# Mutations in a nanobody designed against Immunity protein 53

The starting design was a 113-residue nanobody (VHH) modelled against Immunity protein 53 from Bacteroidota, possibly a single domain of that protein. All structures and binding outcomes here were computed, and none was measured. Numbering is sequential along each chain.

Target: MKKITVKEPITGETLVLLGQPEDYNGSQGWRIITPEKDSFVMIEQDGTWQVVDDEIHPEIVEAIGKALRTYARYNSLS

Starting design: EVQLVESGGGVVQPGGSLRLSCVASRILTDDTYMAWYRQTPGNQRDWLATIGVGNKLTYADSVKGRFTVSRDNAKNTVYLQMNSLRPEDTALYYCRDIFKIYWGQGTLVTVSS

In silico complex, binder last:
């Protein structure tokens, strides 16, 4: 799992999440795990991030997605 | 399905106090991010306060020193203690899990003489 640090878009508060690569219908997705152990899966399609299994606030989804793009470019999936 | 029920609103005079409650339909822990907002007609919801991991508290400047957030995990409840109320605090007050898109119906606070 990877620690993902995200700035909450409205409050500016630092959120610390965990991310784990997860395949979704042949696409590379990410399982995001909150501190309370809730989780949801994000995928990127055409430059837009989507949550496939929950209803998550869109502005937080976009913030997480930006952090994930940086992580995905520089990490291998061992 | 997650549901949030706000209560404790009412009519108070300027300088008065109220304590709002937010009861969640699921178990809350010290790791749950919860926030309070308010909205006046024709305006966006304004963020007021957040209680986060380890009960870390953050407040908007407009309410800092007058409002206090707390929670009681045994009751699945988050509180907003509002002191030194002003007519400008008149609004519909909401709580929210900052990750989820769901809003409750809110609880109305009216501050008037």
């Amino acid at each position: 799992m990877k620690k993902i640090t995200v700035k909450e878009p409205i409050t500016g508060e630092t959120l610390v999440l965990l991310g784990q690569p997860e395949d979704y219908n042949g696409s590379q997705g990410w399982r995001i795990i909150t501190p309370e152990k809730d989780s949801f899966v994000m995928i990127e399609q055409d430059g837009t991030w989507q949550v496939v299994d929950d209803e998550i606030h869109p502005e937080i989804v976009e913030a997480i997605g930006k952090a994930l793009r940086t992580y995905a470019r520089y990490n291998s999936l061992s | 399905e997650v549901q949030l029920v706000e209560s404790g609103g009412g009519v108070v005079q300027p300088g008065g106090s109220l304590r709002l409650s937010c009861v969640a339909s699921r178990i809350l822990t010290d790791d749950t991010y919860m926030a309070w907002y308010r909205q006046t007609p024709g305006n966006q919801r304004d963020w007021l306060a957040t209680i986060g991991v380890g009960n870390k508290l953050t407040y908007a400047d407009s309410v800092k020193g007058r409002f206090t957030v707390s929670r009681d995990n045994a009751k699945n409840t988050v509180y907003l203690q509002m002191n030194s109320l002003r007519p400008e605090d008149t609004a519909l007050y909401y709580c929210r899990d900052i990750f989820k898109i769901y809003w409750g119906q809110g609880t109305l606070v009216t501050v008037s003489s």

In CDR3, binder I98 and F99 lay against a largely hydrophobic target patch (L15, L17, T34, I60), while K100, I101 and Y102 ran alongside target residues 54–57. CDR1 met target L15, P35 and E36, CDR2 reached target E13 and P35, and framework W47 rested on target T11. Each round mutated the reference, meaning the best binder up to that point, beginning with this design.

1. The K100N, Y102D variant was predicted to bind less tightly than the reference. Binder K100 had formed salt bridges with target D38 and D54, and Y102 a hydrogen bond with target E55. The variant could not be placed reliably. Removing a positive charge and adding a negative one probably suited this acidic surface poorly.

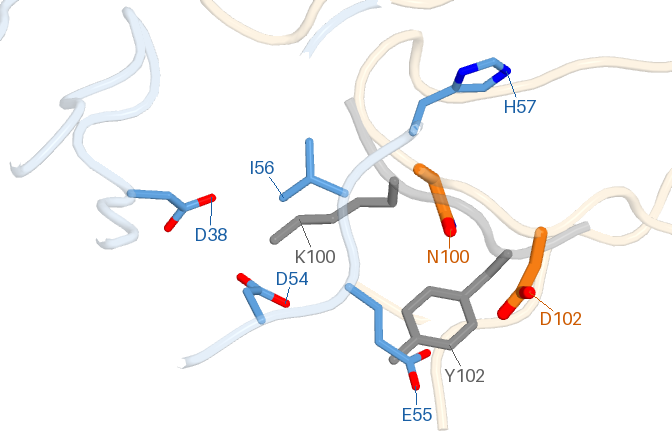
K100N and Y102D near target D38, D54 and E55, with old side chains gray, new ones orange and target residues blue. Here and below, any dashes link polar atoms that lie close in one sampled model; some don't hold up in repeat predictions, and the text doesn't count them.

2. With Y33R and T58P, the computed outcome was a decline in binding. Binder Y33 had lain against target L15 and P35, and T58 had hydrogen-bonded to target E13. No dependable binding mode emerged. Arginine may be a poor partner for those nonpolar residues, and proline has no hydrogen-bond donor.

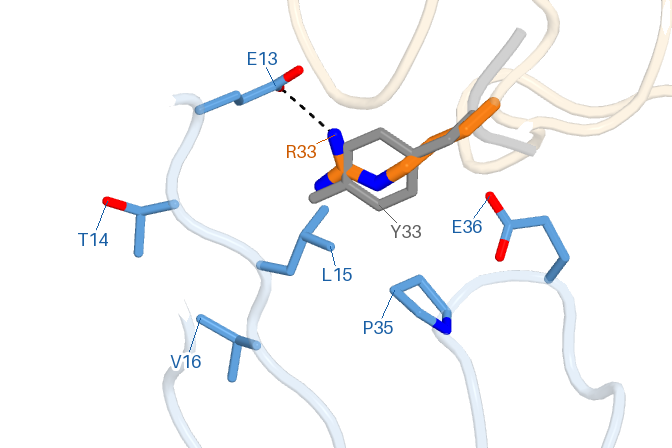
Y33R near target E13, L15 and P35.

3. Once D97R and K100M were introduced, the binder was expected to bind more loosely. Binder D97 had sat near the like charge of target E36, so arginine might have relieved a repulsion, but methionine could not keep the salt bridges of K100. The variant's position was uncertain, and the two effects could not be separated.

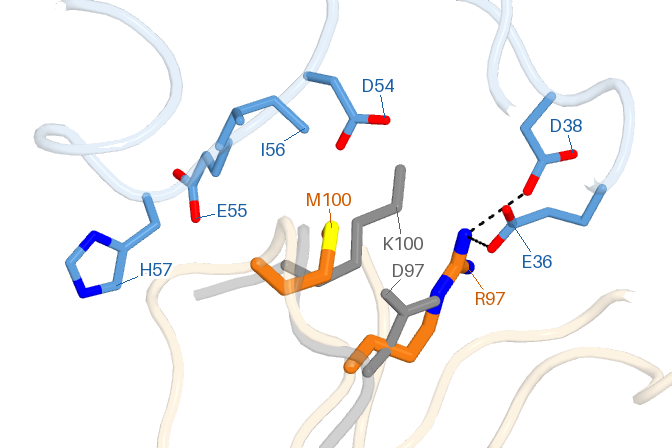
D97R and K100M near target E36, D38 and D54.

4. R96H with K100Q likely made a looser binder. Binder R96 had lain against target H57 and hydrogen-bonded to it, while K100 paired with target D38 and D54. The model did not settle on an arrangement. Losing two positive charges against an acidic target was a plausible cause.

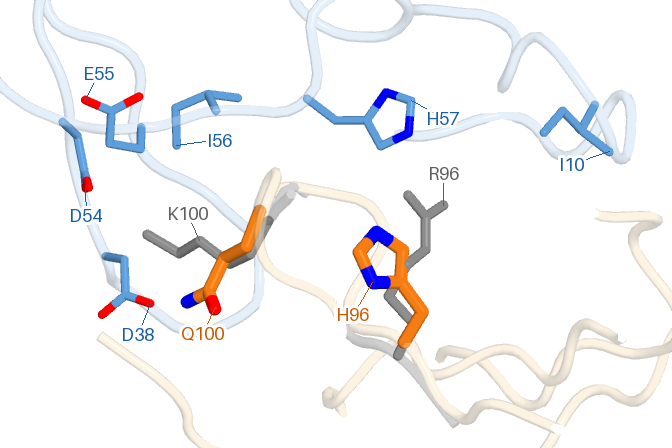
R96H and K100Q near target D38, D54 and H57.

5. T32S and T50L rendered the binder far more potent in predicted binding. Binder S32 kept threonine's contact with target E36 and added a hydrogen bond, perhaps because the smaller side chain oriented its hydroxyl more freely. T50 had only grazed target T11 and E13, whereas the longer L50 rested against E13. Binder K56 also gained contact and a salt bridge with E13. Neither mutation was tested alone, and both entered the reference.

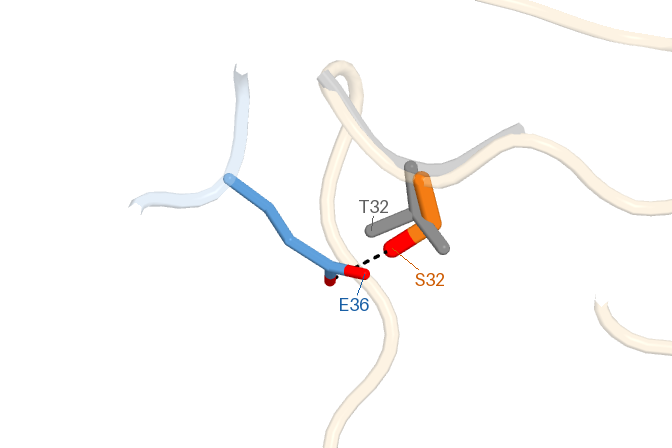
T32S beside target E36.

6. Under Y33F and R96Y, the modelled interface became stronger. Binder F33 kept target L15 and exchanged P35 for E8 and E13. Y96 gave up arginine's hydrogen bond but stayed against target H57 and reached I10, suggesting that a broad ring suited this partly nonpolar site. Binder R26 added a salt bridge to target D38, while D31, L50 and V53 each lost a contact. Both mutations were carried forward.

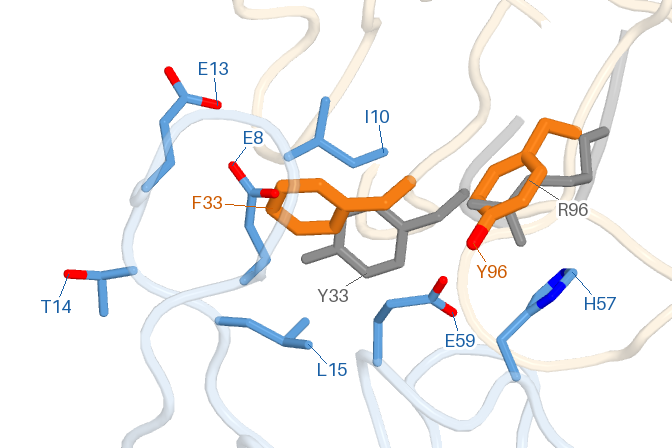
Y33F and R96Y among target E8, I10, E13, L15 and H57.

7. The Y96M, K100H variant was computed to bind less tightly than the reference. Binder M96 lost target I10 and only brushed H57. H100 hydrogen-bonded to target D38 and D54 but lacked lysine's salt bridge to D54, and binder R26 lost its bridge to D38. Reduced ring contact and charge pairing apparently outweighed small gains elsewhere.

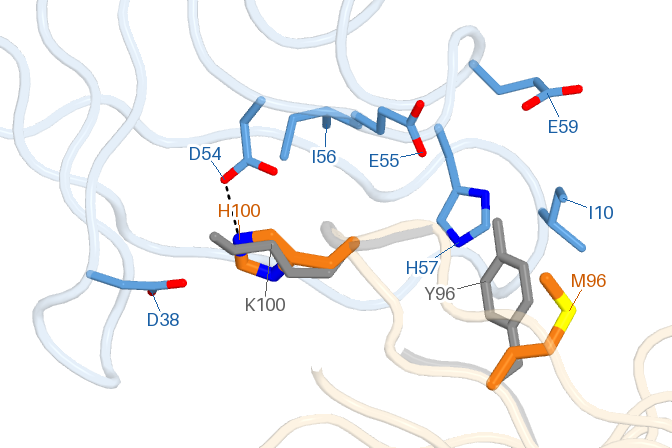
Y96M and K100H near target I10, D38, D54 and H57.

8. For I98Q with F99Y, the predicted outcome was a steep decline. Binder I98 had touched target E8, and F99 had sat among target L15, L17, T34, P35, F40 and I60. The variant found no reliable placement. Both mutations added polarity, and a tyrosine hydroxyl may have been hard to accommodate in that mostly hydrophobic pocket.

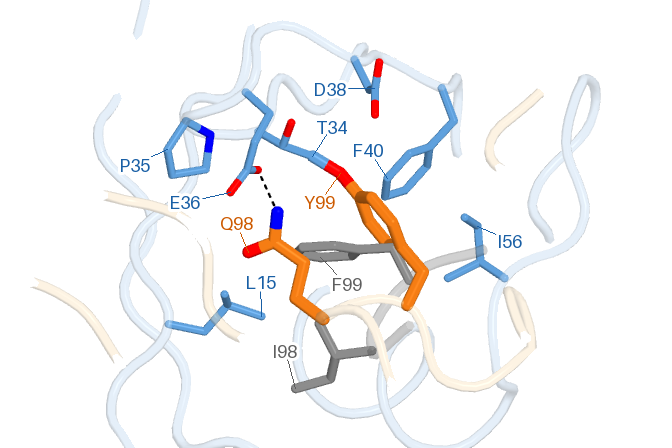
I98Q and F99Y near target L15, T34, P35 and F40.

9. With L50Y and I98M in place, the binder was expected to bind much more loosely. Binder Y50 touched target T11 as leucine had, and M98 kept target E8 while adding I10 and I60. Binder D97 came close to the like charge of target E36, but the contacts did not otherwise explain so large a loss.

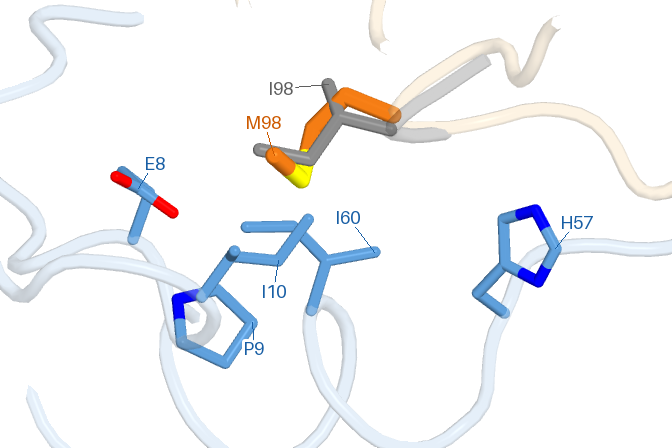
I98M near target E8, I10 and I60.

10. A35L with F99I likely gave a looser binder than the reference. Binder L35 made fuller contact with target I10 than alanine had. I99 retained the backbone hydrogen bond to target H57 and touched L15, T34, F40 and I56, but lost L17, P35 and I60. The smaller, branched side chain probably filled the pocket less well than the ring.

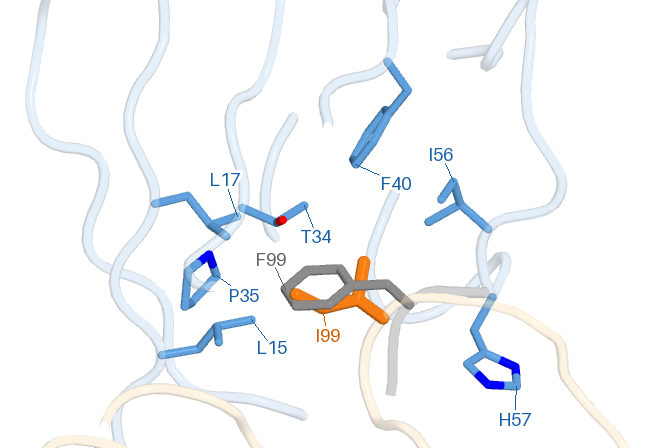
I99 from the F99I mutation among target L15, L17, T34, P35 and F40.

11. L28F and F99H left the binder far less potent in predicted binding, with no trustworthy model of the complex. Binder L28 had made no consistent target contact, whereas F99 had occupied the hydrophobic pocket. Histidine's smaller, polar ring likely matched that pocket poorly, although an effect of F28 on CDR1 could not be excluded.

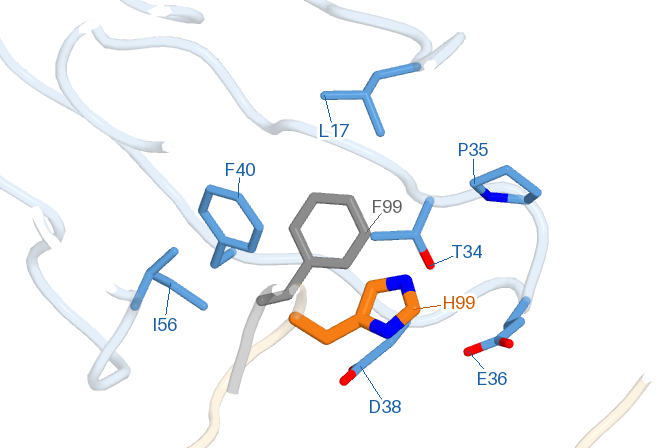
F99H near target L17, T34, P35 and F40.

12. Under R26K and K100E, the computed interface became much weaker, and the binder's placement was unresolved. Binder R26 had formed salt bridges with target E36 and D38. Lysine preserved that charge, though with fewer hydrogen-bonding groups. K100E reversed the charge facing target D38 and D54, making repulsion a likely contributor.

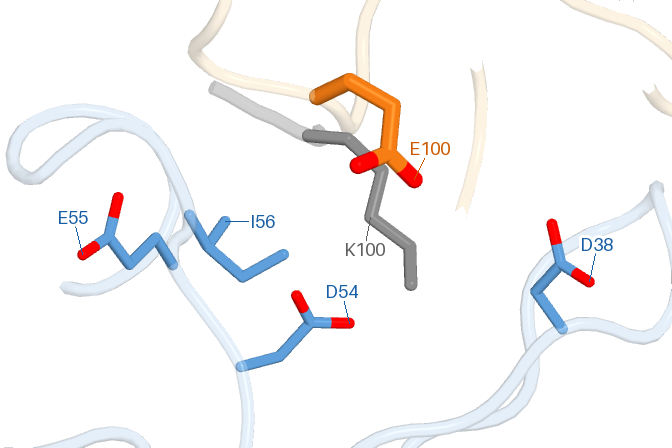
K100E near target D38, D54 and E55.

13. The L28G, I98P variant was predicted to bind far less tightly than the reference. Of the two original binder residues, only I98 had steadily touched the target, at E8. The variant could not be positioned with confidence. Glycine may have loosened CDR1, and proline may have distorted the CDR3 backbone next to F99.

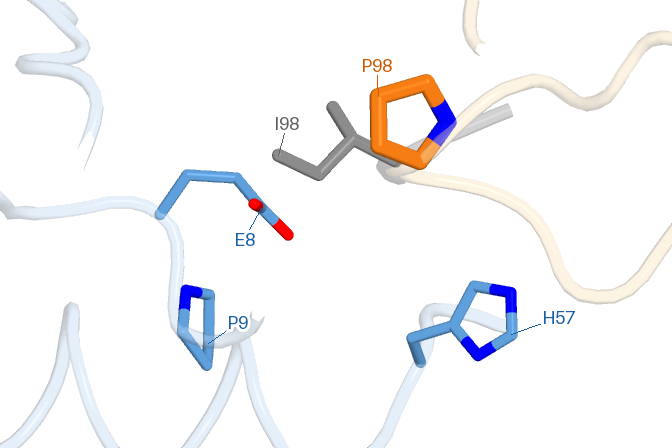
I98P near target E8, P9 and H57.

14. For L28H with K56L, the modelled outcome was a large decline. Binder K56 had lain against target E13, which L56 scarcely reached. H28, like leucine, had no lasting target contact, yet nearby binder R26 lost its salt bridges to target E36 and D38. All three replacements of L28 came in much poorer variants, suggesting a role in shaping CDR1, although each had a partner mutation.

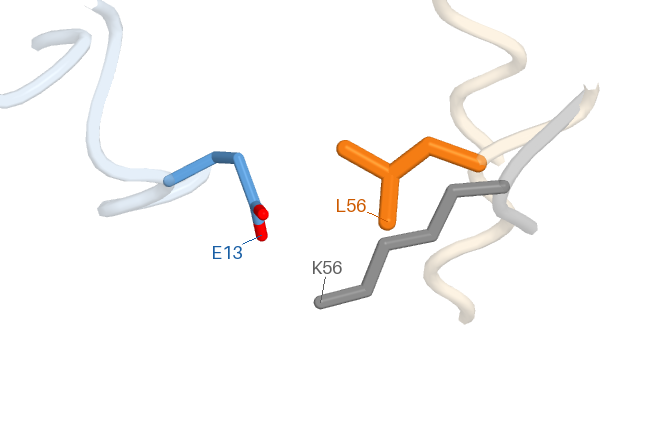
K56L beside target E13, with the old binder superimposed on the new pose.

15. Once V53S and T58N were made, the binder was expected to bind more tightly. Binder position 53 stayed essentially clear of the target with either residue. T58 had touched only target T11, whereas N58 also reached E13 and hydrogen-bonded to it, as an amide can with a carboxylate. Binder I98 gained contact with target I60. The new hydrogen bond plausibly helped, though it was not isolated, and both mutations joined the reference.

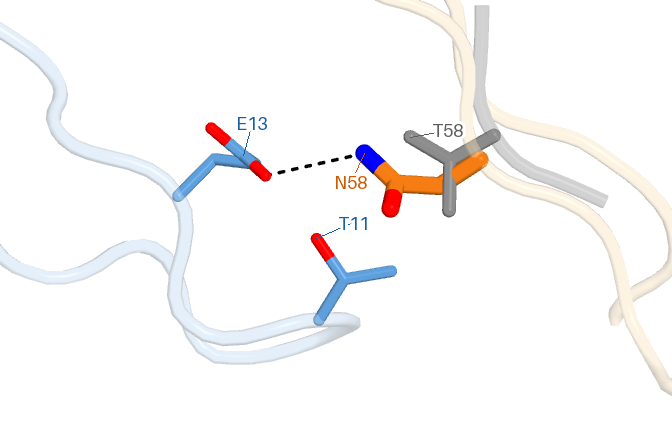
T58N beside target T11 and E13.

16. T29V with Y96L likely produced a far looser binder. Binder T29 had only skimmed target P35 and E36, while Y96 had spanned target I10 and H57. No reliable complex was obtained. Together with the methionine variant, this suggested that an aliphatic side chain could not replace tyrosine at position 96.

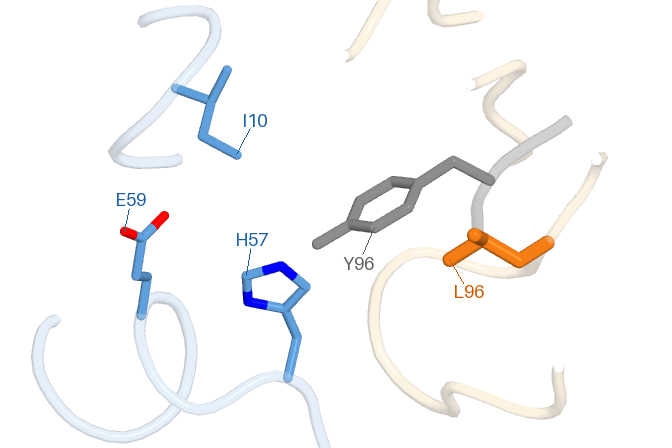
Y96L near target I10, H57 and E59.

17. K100R and I101P rendered the binder less potent in predicted binding. Binder R100 formed salt bridges with both target D38 and D54, where lysine had bridged only D54. P101 kept its contacts with target E55, I56 and H57 but, lacking an amide hydrogen, lost the backbone hydrogen bond to E55. That loss may have outweighed the added salt bridge, so arginine's own effect remained unknown.

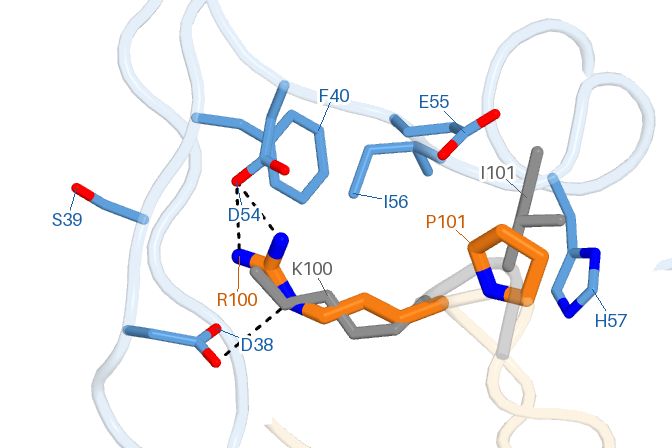
K100R and I101P near target D38, D54, E55, I56 and H57.

The best design overall came from round 15 and carried T32S, Y33F, T50L, V53S, T58N and R96Y. It was predicted to bind far better than the starting design, with a confidently modelled interface.

Final design: EVQLVESGGGVVQPGGSLRLSCVASRILTDDSFMAWYRQTPGNQRDWLALIGSGNKLNYADSVKGRFTVSRDNAKNTVYLQMNSLRPEDTALYYCYDIFKIYWGQGTLVTVSS

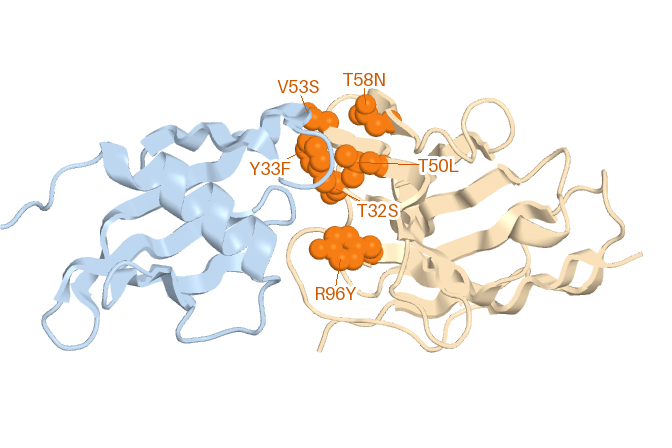
The final complex, with the target pale blue, the binder pale orange and side chains that differ from the start as orange spheres.

Because mutations came in pairs, the preferences of individual positions remained inferences. The predictions favored a CDR3 with phenylalanine at 99, filling the pocket of target L15, L17, T34, P35, F40 and I60. They also favored tyrosine at 96 across target I10 and H57, isoleucine at 98, and a backbone free to hydrogen-bond with target E55 and H57.

Around this core, the acidic target surface was best matched by positive and hydrogen-bonding side chains: binder K100 at D54, R26 at E36 and D38, S32 at E36, and N58 at E13. Binder F33 contacted target E8 and L15, while W47 and L50 covered the target's I10–T11 loop.

The predictions disfavored variants with a neutral or negative residue at binder position 100, a smaller or more polar residue at 99, an aliphatic residue at 96, or proline at 58, 98 or 101. They also favored leaving binder L28 in place, even though it made no steady contact with the target.